The target is a DUF4440 domain-containing protein from Microbacteriaceae, possibly a single domain of a longer chain. The binding site is a face formed mostly by β-strands, where aromatic and aliphatic side chains lie among charged ones. Structures and outcomes alike are computed, not measured: each effect comes from comparing predicted interfaces.

Target sequence: MTTRDDQGRSVDQAQEALHEAMRGGDVSHLRELLYEGLAFELPGESVIGRAADLDAHASGATRFDKLSELHRSTLEHDGHGRTSSLVDIVVFDGGHRIEARMMYRRYWSIIEGRWQVVAGSAEPSA

Starting antibody Fv: VH: QVQLVESGGNVVQPGRSLRLSCTASGFTFSDYNMHWVRQAPDKGLEWVAIIIFFVEMQFYADSVKGRFTISRDNSKDTLYLQMNSLRAEDTAVYYCAKGGDHPDYSGDMYVWGQGTTVTVSS VL: DIQMTQSPSTLSASVGDRVTITCRASQSIYDTLAWYQQKPGKAPKLLIYKASNLESGVPSRFSGSGSGTEFTLTISGLQPDDFATYYCQQDDPKTTFGQGTKVEIK

Predicted starting complex, target first:
């Protein structure tokens, strides 16, 4: 397990840890990387919170068979961060297999000594 | 109609401070990201700062980091730029700009004010 | 940081011409590119967002294309109102502008 103490860790490293936890369905690590008040906008403007996201991973309702990052950009200031990632995914979600290219945009803060996602969106890309 | 009006531009000496204001009307101010962008005389556009509407976050260009502070007062529909330790290089027209209301559109600048001029000279 | 390089820096054209301006990113920005028009003494105006989407109220003679590192703005049938400076801008995630392309009357 990577350390949960973000002293010296960049938001770029936190983004990598998040994608690794998603690939592995690592609910314990996801809980540490997602703010309890997370508001994440899915395609079609529906919004999901941390509890629902963790439950989807824990139950196996959401499983990433592939998450390959093509592009990443990060911006960091005063314990806040913005990240974007263009990823190719194969995800099993609600009994359906979805193959897509997605742009993930996330907003991060250091909370309780850890980088945590506080908001973001995922949108299909060409 | 969406409208942005900047004010507070002035002629000041290096090392001094100045506060710019941008008054918004015609939209729900609190629902949008807001930017400051500047343009030095006969030069191109330079992004300065963004304030994010749905989280308490601000981001700055490296050239102003530590010296400038972007803030907003949603009760007055007003955006601010506090500029400290001003340098000659900060001489520019300063525009406020209305950004997006969604994380995916936060960088696009849909409506701009007419600008306010800051001149930093001895 | 991502650098945005526009070409040409200045372009001379006549009314009715087809004009093409290019913008190159130093690394892939996918489609997170916007185009702005600025006339002397005026604020910039958004023309194109996400590389190819025309902003409301912008004439259809303006179009954008490209992805990755190479993007173009095209003006089909240049009008007198189109003599201006054009900027590309990316926001992935740090905002930067190209240096501008001035379109002048020939």
């Amino acid at each position: 397990m990577t350390t949960r103490d973000d002293q010296g860790r960049s938001v770029d490293q936190a983004q990598e840890a998040l994608h690794e936890a998603m690939r592995g369905g690592d609910v314990s690590h996801l809980r540490e990387l997602l703010y309890e008040g997370l508001a994440f906008e899915l395609p079609g403007e529906s919004v999901i919170g941390r509890a629902a996201d963790l439950d989807a991973h824990a139950s196996g309702a959401t499983r990433f068979d592939k998450l390959s990052e093509l592009h990443r950009s990060t911006l960091e200031h005063d314990g806040h961060g913005r990240t974007s990632s263009l990823v190719d995914i194969v995800v099993f979600d609600g009994g359906h297999r979805i193959e897509a290219r997605m742009m993930y945009r996330r907003y991060w803060s250091i909370i309780e000594g850890r980088w945590q996602v506080v908001a973001g969106s995922a949108e299909p890309s060409a | 109609q969406v409208q942005l009006v900047e004010s507070g531009g002035n002629v000041v000496q290096p090392g001094r401070s100045l506060r710019l204001s941008c008054t918004a009307s015609g939209f729900t101010f609190s629902d949008y990201n807001m930017h400051w962008v500047r343009q030095a005389p006969d030069k191109g556009l330079e992004w300065v700062a963004i304030i994010i509407f749905f989280v308490e976050m601000q981001f700055y260009a490296d050239s102003v980091k530590g010296r400038f502070t972007i803030s907003r007062d949603n009760s007055k529909d007003t955006l601010y730029l506090q500029m400290n330790s001003l340098r000659a290089e900060d001489t520019a027209v300063y525009y406020c700009a209305k950004g997006g209301d969604h994380p995916d559109y936060s960088g696009d600048m849909y409506v701009w004010g007419q600008g306010t001029t800051v001149t930093v000279s001895s | 940081d991502i650098q945005m390089t526009q070409s040409p820096s200045t372009l001379s054209a006549s009314v009715g011409d087809r004009v093409t301006i290019t913008c190159r990113a130093s690394q892939s920005i996918y489609d997170t590119l916007a185009w702005y028009q600025q006339k002397p003494g005026k604020a910039p105006k958004l023309l194109i967002y996400k590389a190819s989407n025309l902003e409301s109220g912008v004439p259809s003679r303006f179009s954008g294309s490209g992805s990755g590192t190479e993007f173009t703005l095209t003006i089909s049938g240049l009008q007198p109102d189109d003599f201006a400076t054009y900027y590309c801008q990316q926001d992935d995630p740090k905002t930067t502008f190209g240096q501008g392309t001035k379109v002048e009357i020939k």

Numbering is sequential along each chain. Heavy-chain residues carry H:, light-chain residues carry L:, and target residues have no prefix.

The starting design is the first lead. Its CDR-H2 covers the region from L75 to R82 and the ring of Y107, CDR-H3 reaches E41, R105 and E123, and the light chain meets H71, S73 and L86.

Round 1 makes the edit H:H102→P in CDR-H3, and the variant is predicted to bind much more weakly. The histidine hydrogen-bonds to E41, whereas proline has no donor and makes no lasting contact. The loop also shifts: H:D104 loses its salt bridge to R105, while H:Y105 moves against Y107. The lost hydrogen bond and the backbone constraint of proline may both contribute.

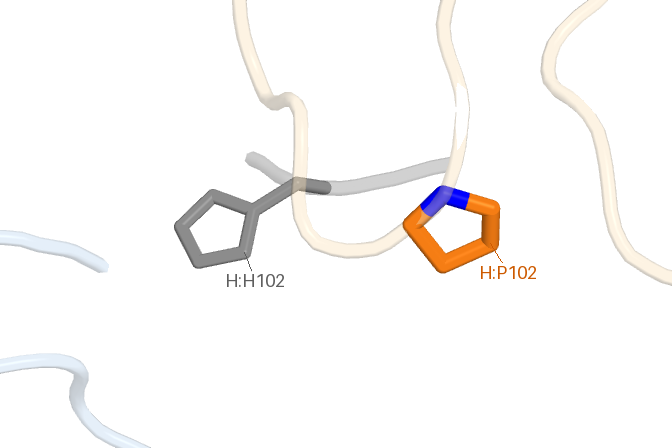
H:H102→P, with the old binder laid onto the new pose and no target residue near enough to draw; close-ups show old side chains in gray, new ones in orange and target residues in blue. Throughout, dashed lines are the polar contacts of just the one model drawn; only those that persist from model to model count as bonds in the text.

Round 2 combines H:I50→F, H:F59→Y and L:Y30→R, leaving the design far less likely to bind, by the model. In the lead, H:I50 has no stable target contact, H:F59 lies against L75, H77 and H80 through R82, and L:Y30 rests on L86 and M103. Arginine seems a poor match for that last, nonpolar patch, but the variant has no reliable pose in which to check this.

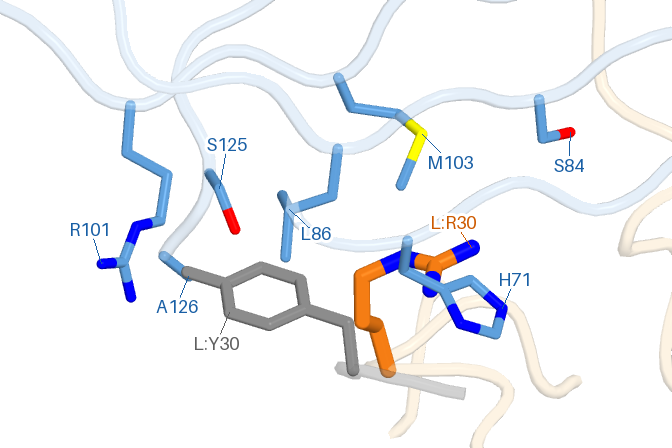
L:Y30→R near H71, L86, M103 and S125.

In round 3, H:M57→Y, H:P103→K and L:K94→L together give much weaker predicted binding. The original residues contact, respectively, the aromatic group of H80, Y107 and W108, the small S121, and L75. The model cannot place the variant with confidence, so the responsible edit is unknown.

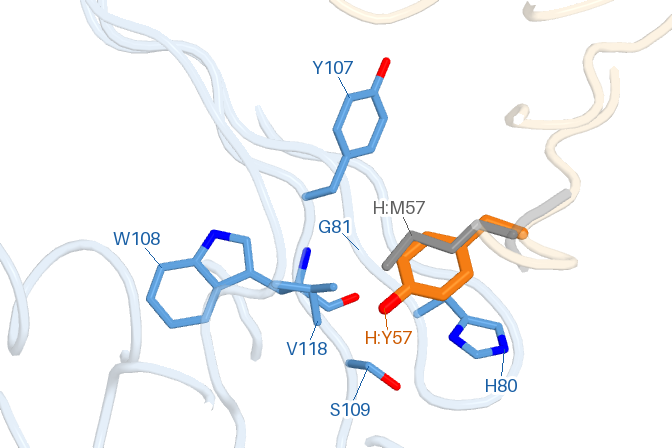
H:M57→Y near H80, Y107, W108 and V118.

Round 4 tests L:D92→E in CDR-L3, and predicted binding is essentially unchanged. Aspartate hydrogen-bonds to H71, S73 and S84. The longer glutamate keeps S84 and a backbone bond to S73, but gives up H71 and forms a salt bridge with R105. The exchange appears roughly even, and the lead retains aspartate.

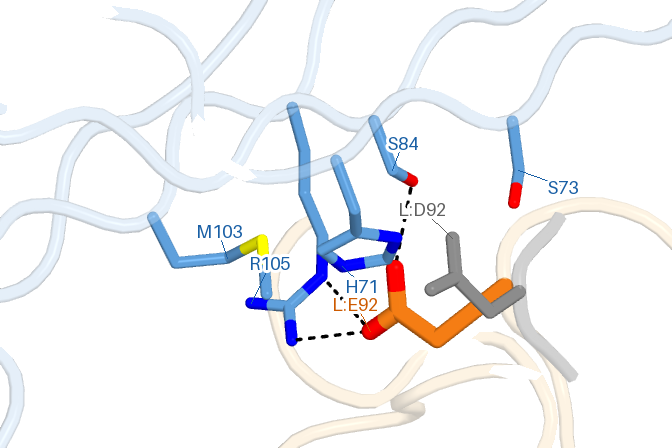
L:D92→E among H71, S73, S84 and R105.

Round 5 introduces H:M57→E, H:S106→G and L:K94→R, and the model finds binding far less likely. The edits put a charge where methionine meets aromatic rings, remove the serine hydroxyl that bonds to R82 and Y107, and enlarge the side chain beside L75. Any of these could be costly, and no dependable pose emerges.

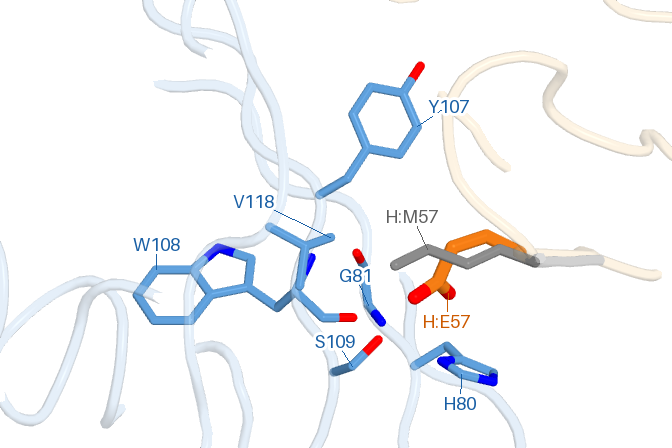
H:M57→E near H80, Y107 and W108, with the variant laid onto the earlier pose.

With H:F59→Q, H:H102→R and H:P103→Y, the round 6 variant is expected to bind much more weakly. Glutamine replaces the ring beside L75 and H77, while larger residues replace those touching E41 and S121. Arginine could in principle pair with E41, but the complex is too uncertain to show it.

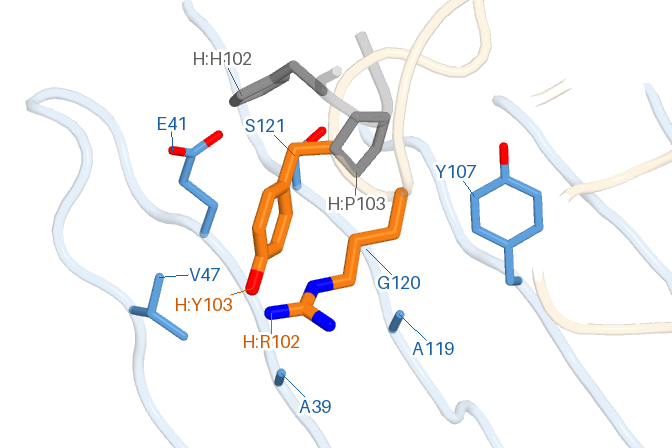
H:P103→Y and H:H102→R near E41, V47, Y107 and S121.

Round 7 changes only H:Q58→K in CDR-H2, and predicted binding weakens sharply. The glutamine merely grazes H77, and the variant has no well-defined pose. The contacts do not explain this result.

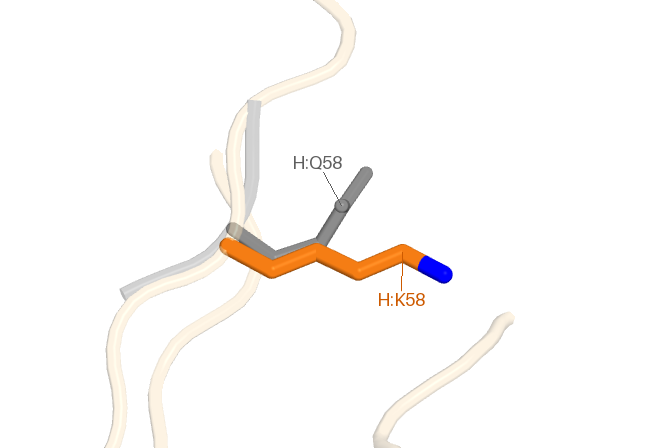
H:Q58→K, with no target residue near enough to draw.

Round 8 pairs H:M57→W with L:S28→N and L:D92→N, and is predicted to bind more weakly. Tryptophan keeps the partners of methionine and extends to S109 and V118. However, both light-chain positions lose their hydrogen bonds to H71, H:F59 leaves H77, and H:D104 approaches the like-charged E41. The wider coverage by tryptophan apparently does not offset these changes.

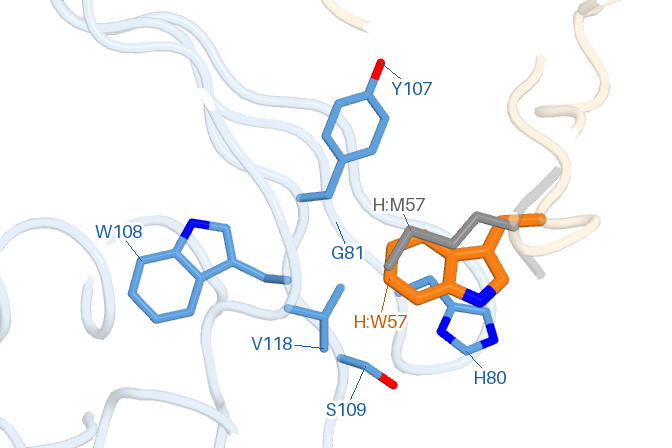
H:M57→W beside H80, Y107, W108, S109 and V118.

The round 9 edits, H:F54→H, H:H102→P and L:T32→N, make binding less likely, by the model. Histidine does not maintain the contacts of phenylalanine with Y107 and A119. Proline again forfeits the hydrogen bond to E41, and H:D104 again separates from R105. Asparagine gains a hydrogen bond to R105, which threonine hardly reaches, but the combination still falls short.

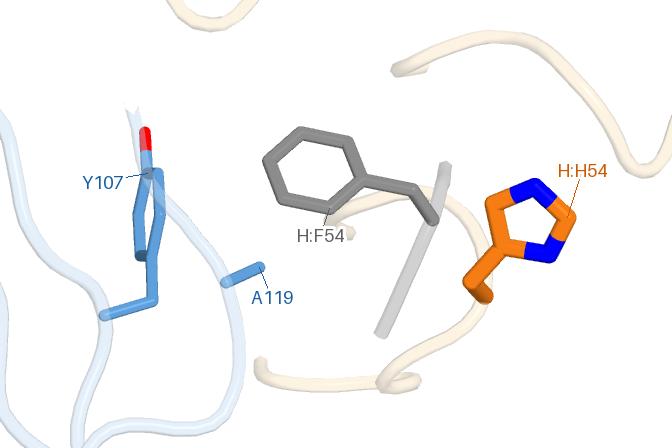
H:F54→H near Y107 and A119.

Round 10 applies H:V55→M, H:Q58→K and H:Y105→F; the variant is predicted to bind more tightly and becomes the current lead. The tyrosine has no stable target contact, but phenylalanine settles against R105, R106 and Y107, perhaps because a ring without a hydroxyl is easier to bury. Methionine makes firmer contact with V118 than valine does. The credit cannot be divided, although H:Q58→K, damaging alone, is evidently tolerated here. So is the loss of the salt bridge from H:D104 to R105.

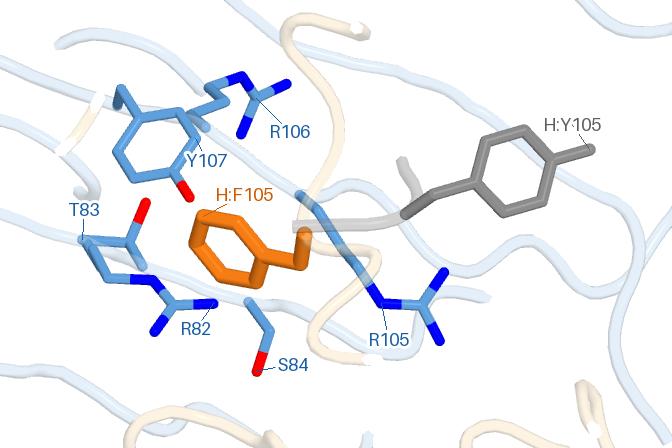
H:Y105→F near R82, R105, R106 and Y107, with the old binder laid onto the new pose.

Round 11 tries H:I52→L, the reversion H:M55→V and H:P103→R, with far weaker predicted binding as the result. Leucine still touches Y107, but valine lets go of V118. Arginine reaches E41 without forming a salt bridge. Replacing proline may also loosen CDR-H3, though the edits are not tested separately.

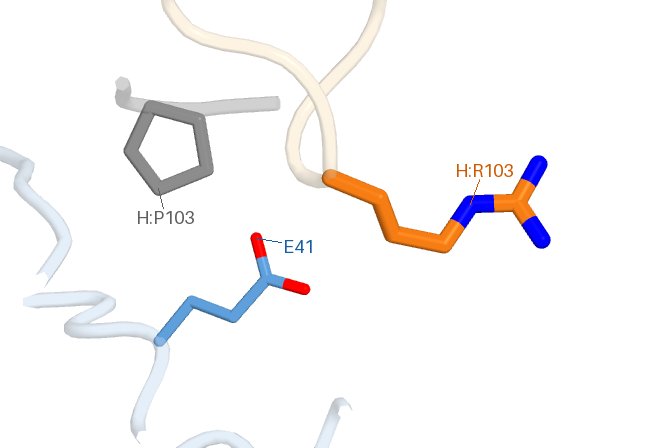
H:P103→R beside E41, with the old binder laid onto the new pose.

In round 12, H:M57→L, H:F59→W and L:Y30→F make the design much less likely to bind, according to the model. Leucine loses V118, and the light-chain ring moves from M103 and S125 to H71 and L86. Tryptophan adds E76 and Y107 to the contacts of phenylalanine, but H:Y60 parts from H77 and L:P93 from T74 and L75. The larger ring may be displacing its neighbors.

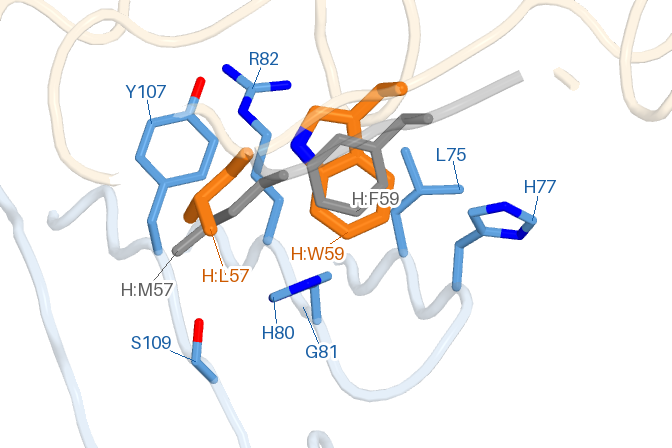
H:F59→W and H:M57→L near L75, H77, H80, R82 and Y107.

Round 13 makes the single edit L:T32→M in CDR-L1, which is predicted to tighten binding and is carried forward. Threonine only brushes R105, whereas methionine lies against it. A long, flexible, nonpolar side chain probably suits the aliphatic stem of this arginine. L:D91 also gains a backbone hydrogen bond to R82, and H:P103 meets V47.

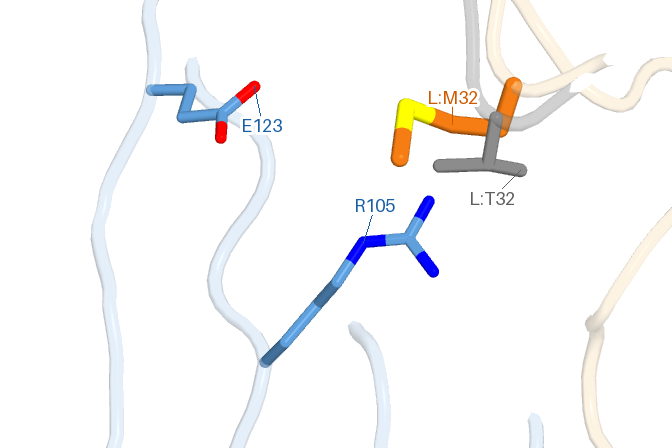
L:T32→M near R105 and E123.

Round 14 brings together H:F54→R, H:S106→Y and H:G107→W, and tighter predicted binding makes this variant the current lead. In the preceding lead, neither the serine nor the glycine holds a target contact. Tyrosine now covers R105 and E123, while tryptophan lies against L75 and R82 and hydrogen-bonds to the target's Y107. Backbone hydrogen bonds also appear from H:D104 to Y107 and from H:F105 to R105. Arginine abandons the contacts of H:F54 with Y107, V118 and A119, so the gain plausibly comes from CDR-H3, although no variant isolates it.

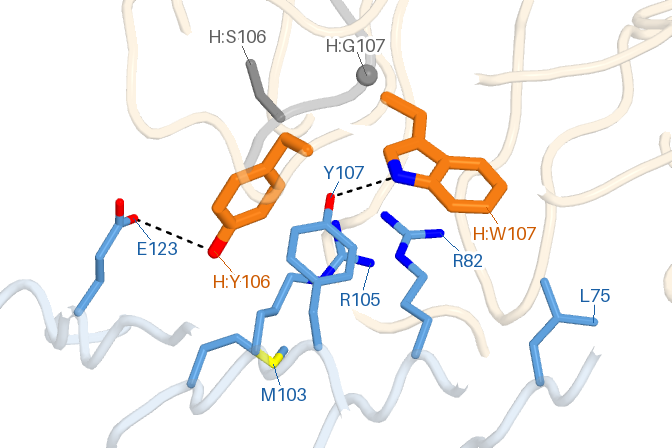
H:S106→Y and H:G107→W among L75, R82, R105, Y107 and E123.

Round 15 tests H:I52→P, H:F59→Q and L:P93→A, and the design is expected to bind far more weakly. The edits alter the packing against Y107, the region from L75 to G81, and S73 and T74, respectively. Proline may also distort CDR-H2, but no trustworthy pose is available to show the cause.

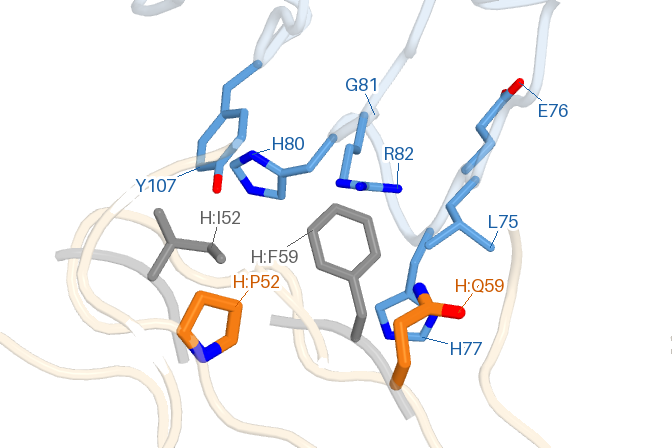
H:F59→Q and H:I52→P near L75, H77, H80 and Y107.

Round 16 combines H:F53→L, H:E56→D and L:P93→L, and binding becomes less likely, by the model. H:L53 loses the contact of phenylalanine with Y107, while either acid at H:56 scarcely reaches H80. L:L93 only skims S73 and T74 and lacks the backbone hydrogen bond to R82, suggesting that proline helps hold CDR-L3 in position.

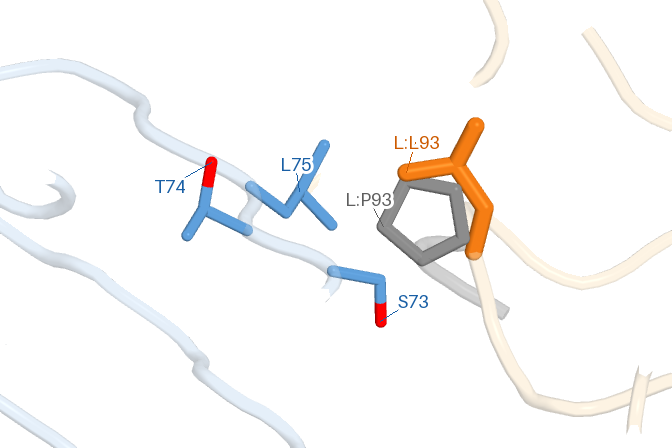
L:P93→L near S73, T74 and L75.

The best design overall is the round 14 variant, which carries H:F54→R, H:V55→M, H:Q58→K, H:Y105→F, H:S106→Y, H:G107→W and L:T32→M. It is predicted to bind much more tightly than the start, and its interface is modelled with confidence.

Final sequence: VH: QVQLVESGGNVVQPGRSLRLSCTASGFTFSDYNMHWVRQAPDKGLEWVAIIIFRMEMKFYADSVKGRFTISRDNSKDTLYLQMNSLRAEDTAVYYCAKGGDHPDFYWDMYVWGQGTTVTVSS VL: DIQMTQSPSTLSASVGDRVTITCRASQSIYDMLAWYQQKPGKAPKLLIYKASNLESGVPSRFSGSGSGTEFTLTISGLQPDDFATYYCQQDDPKTTFGQGTKVEIK

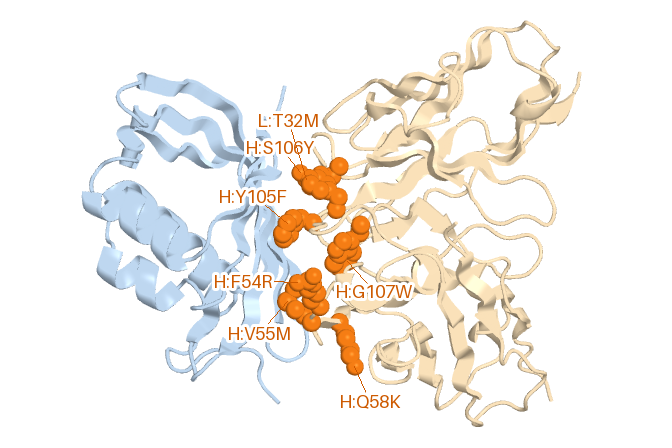
The final complex, with the target in pale blue, the binder in pale orange and side chains that differ from the start as orange spheres.

The predictions favor a binder that covers R82, R105 and Y107 with large aromatic or nonpolar side chains. H:F105, H:Y106 and H:W107 do this from CDR-H3, with H:I52 and H:F53 against Y107 and L:M32 against M103 and R105. Of these, only the methionine has support from a single edit. Polar partners complete the fit: L:D91 pairs with R82 and R105, L:K50 pairs with E123, and L:D92 hydrogen-bonds to H71 and S73, with glutamate an equivalent substitute in the starting design.

The predictions also favor keeping H:F59 beside L75 and H77, H:M57 beside H80 and Y107, L:Y30 on L86, and the prolines H:P103 and L:P93. Every variant replacing one of these fares worse, though always with other edits present. The changes to avoid are proline at H:102 and lysine at H:58 on its own. Enlarging residues that already fit gives no predicted benefit here; the gains accompany new packing from positions that previously make little or no contact.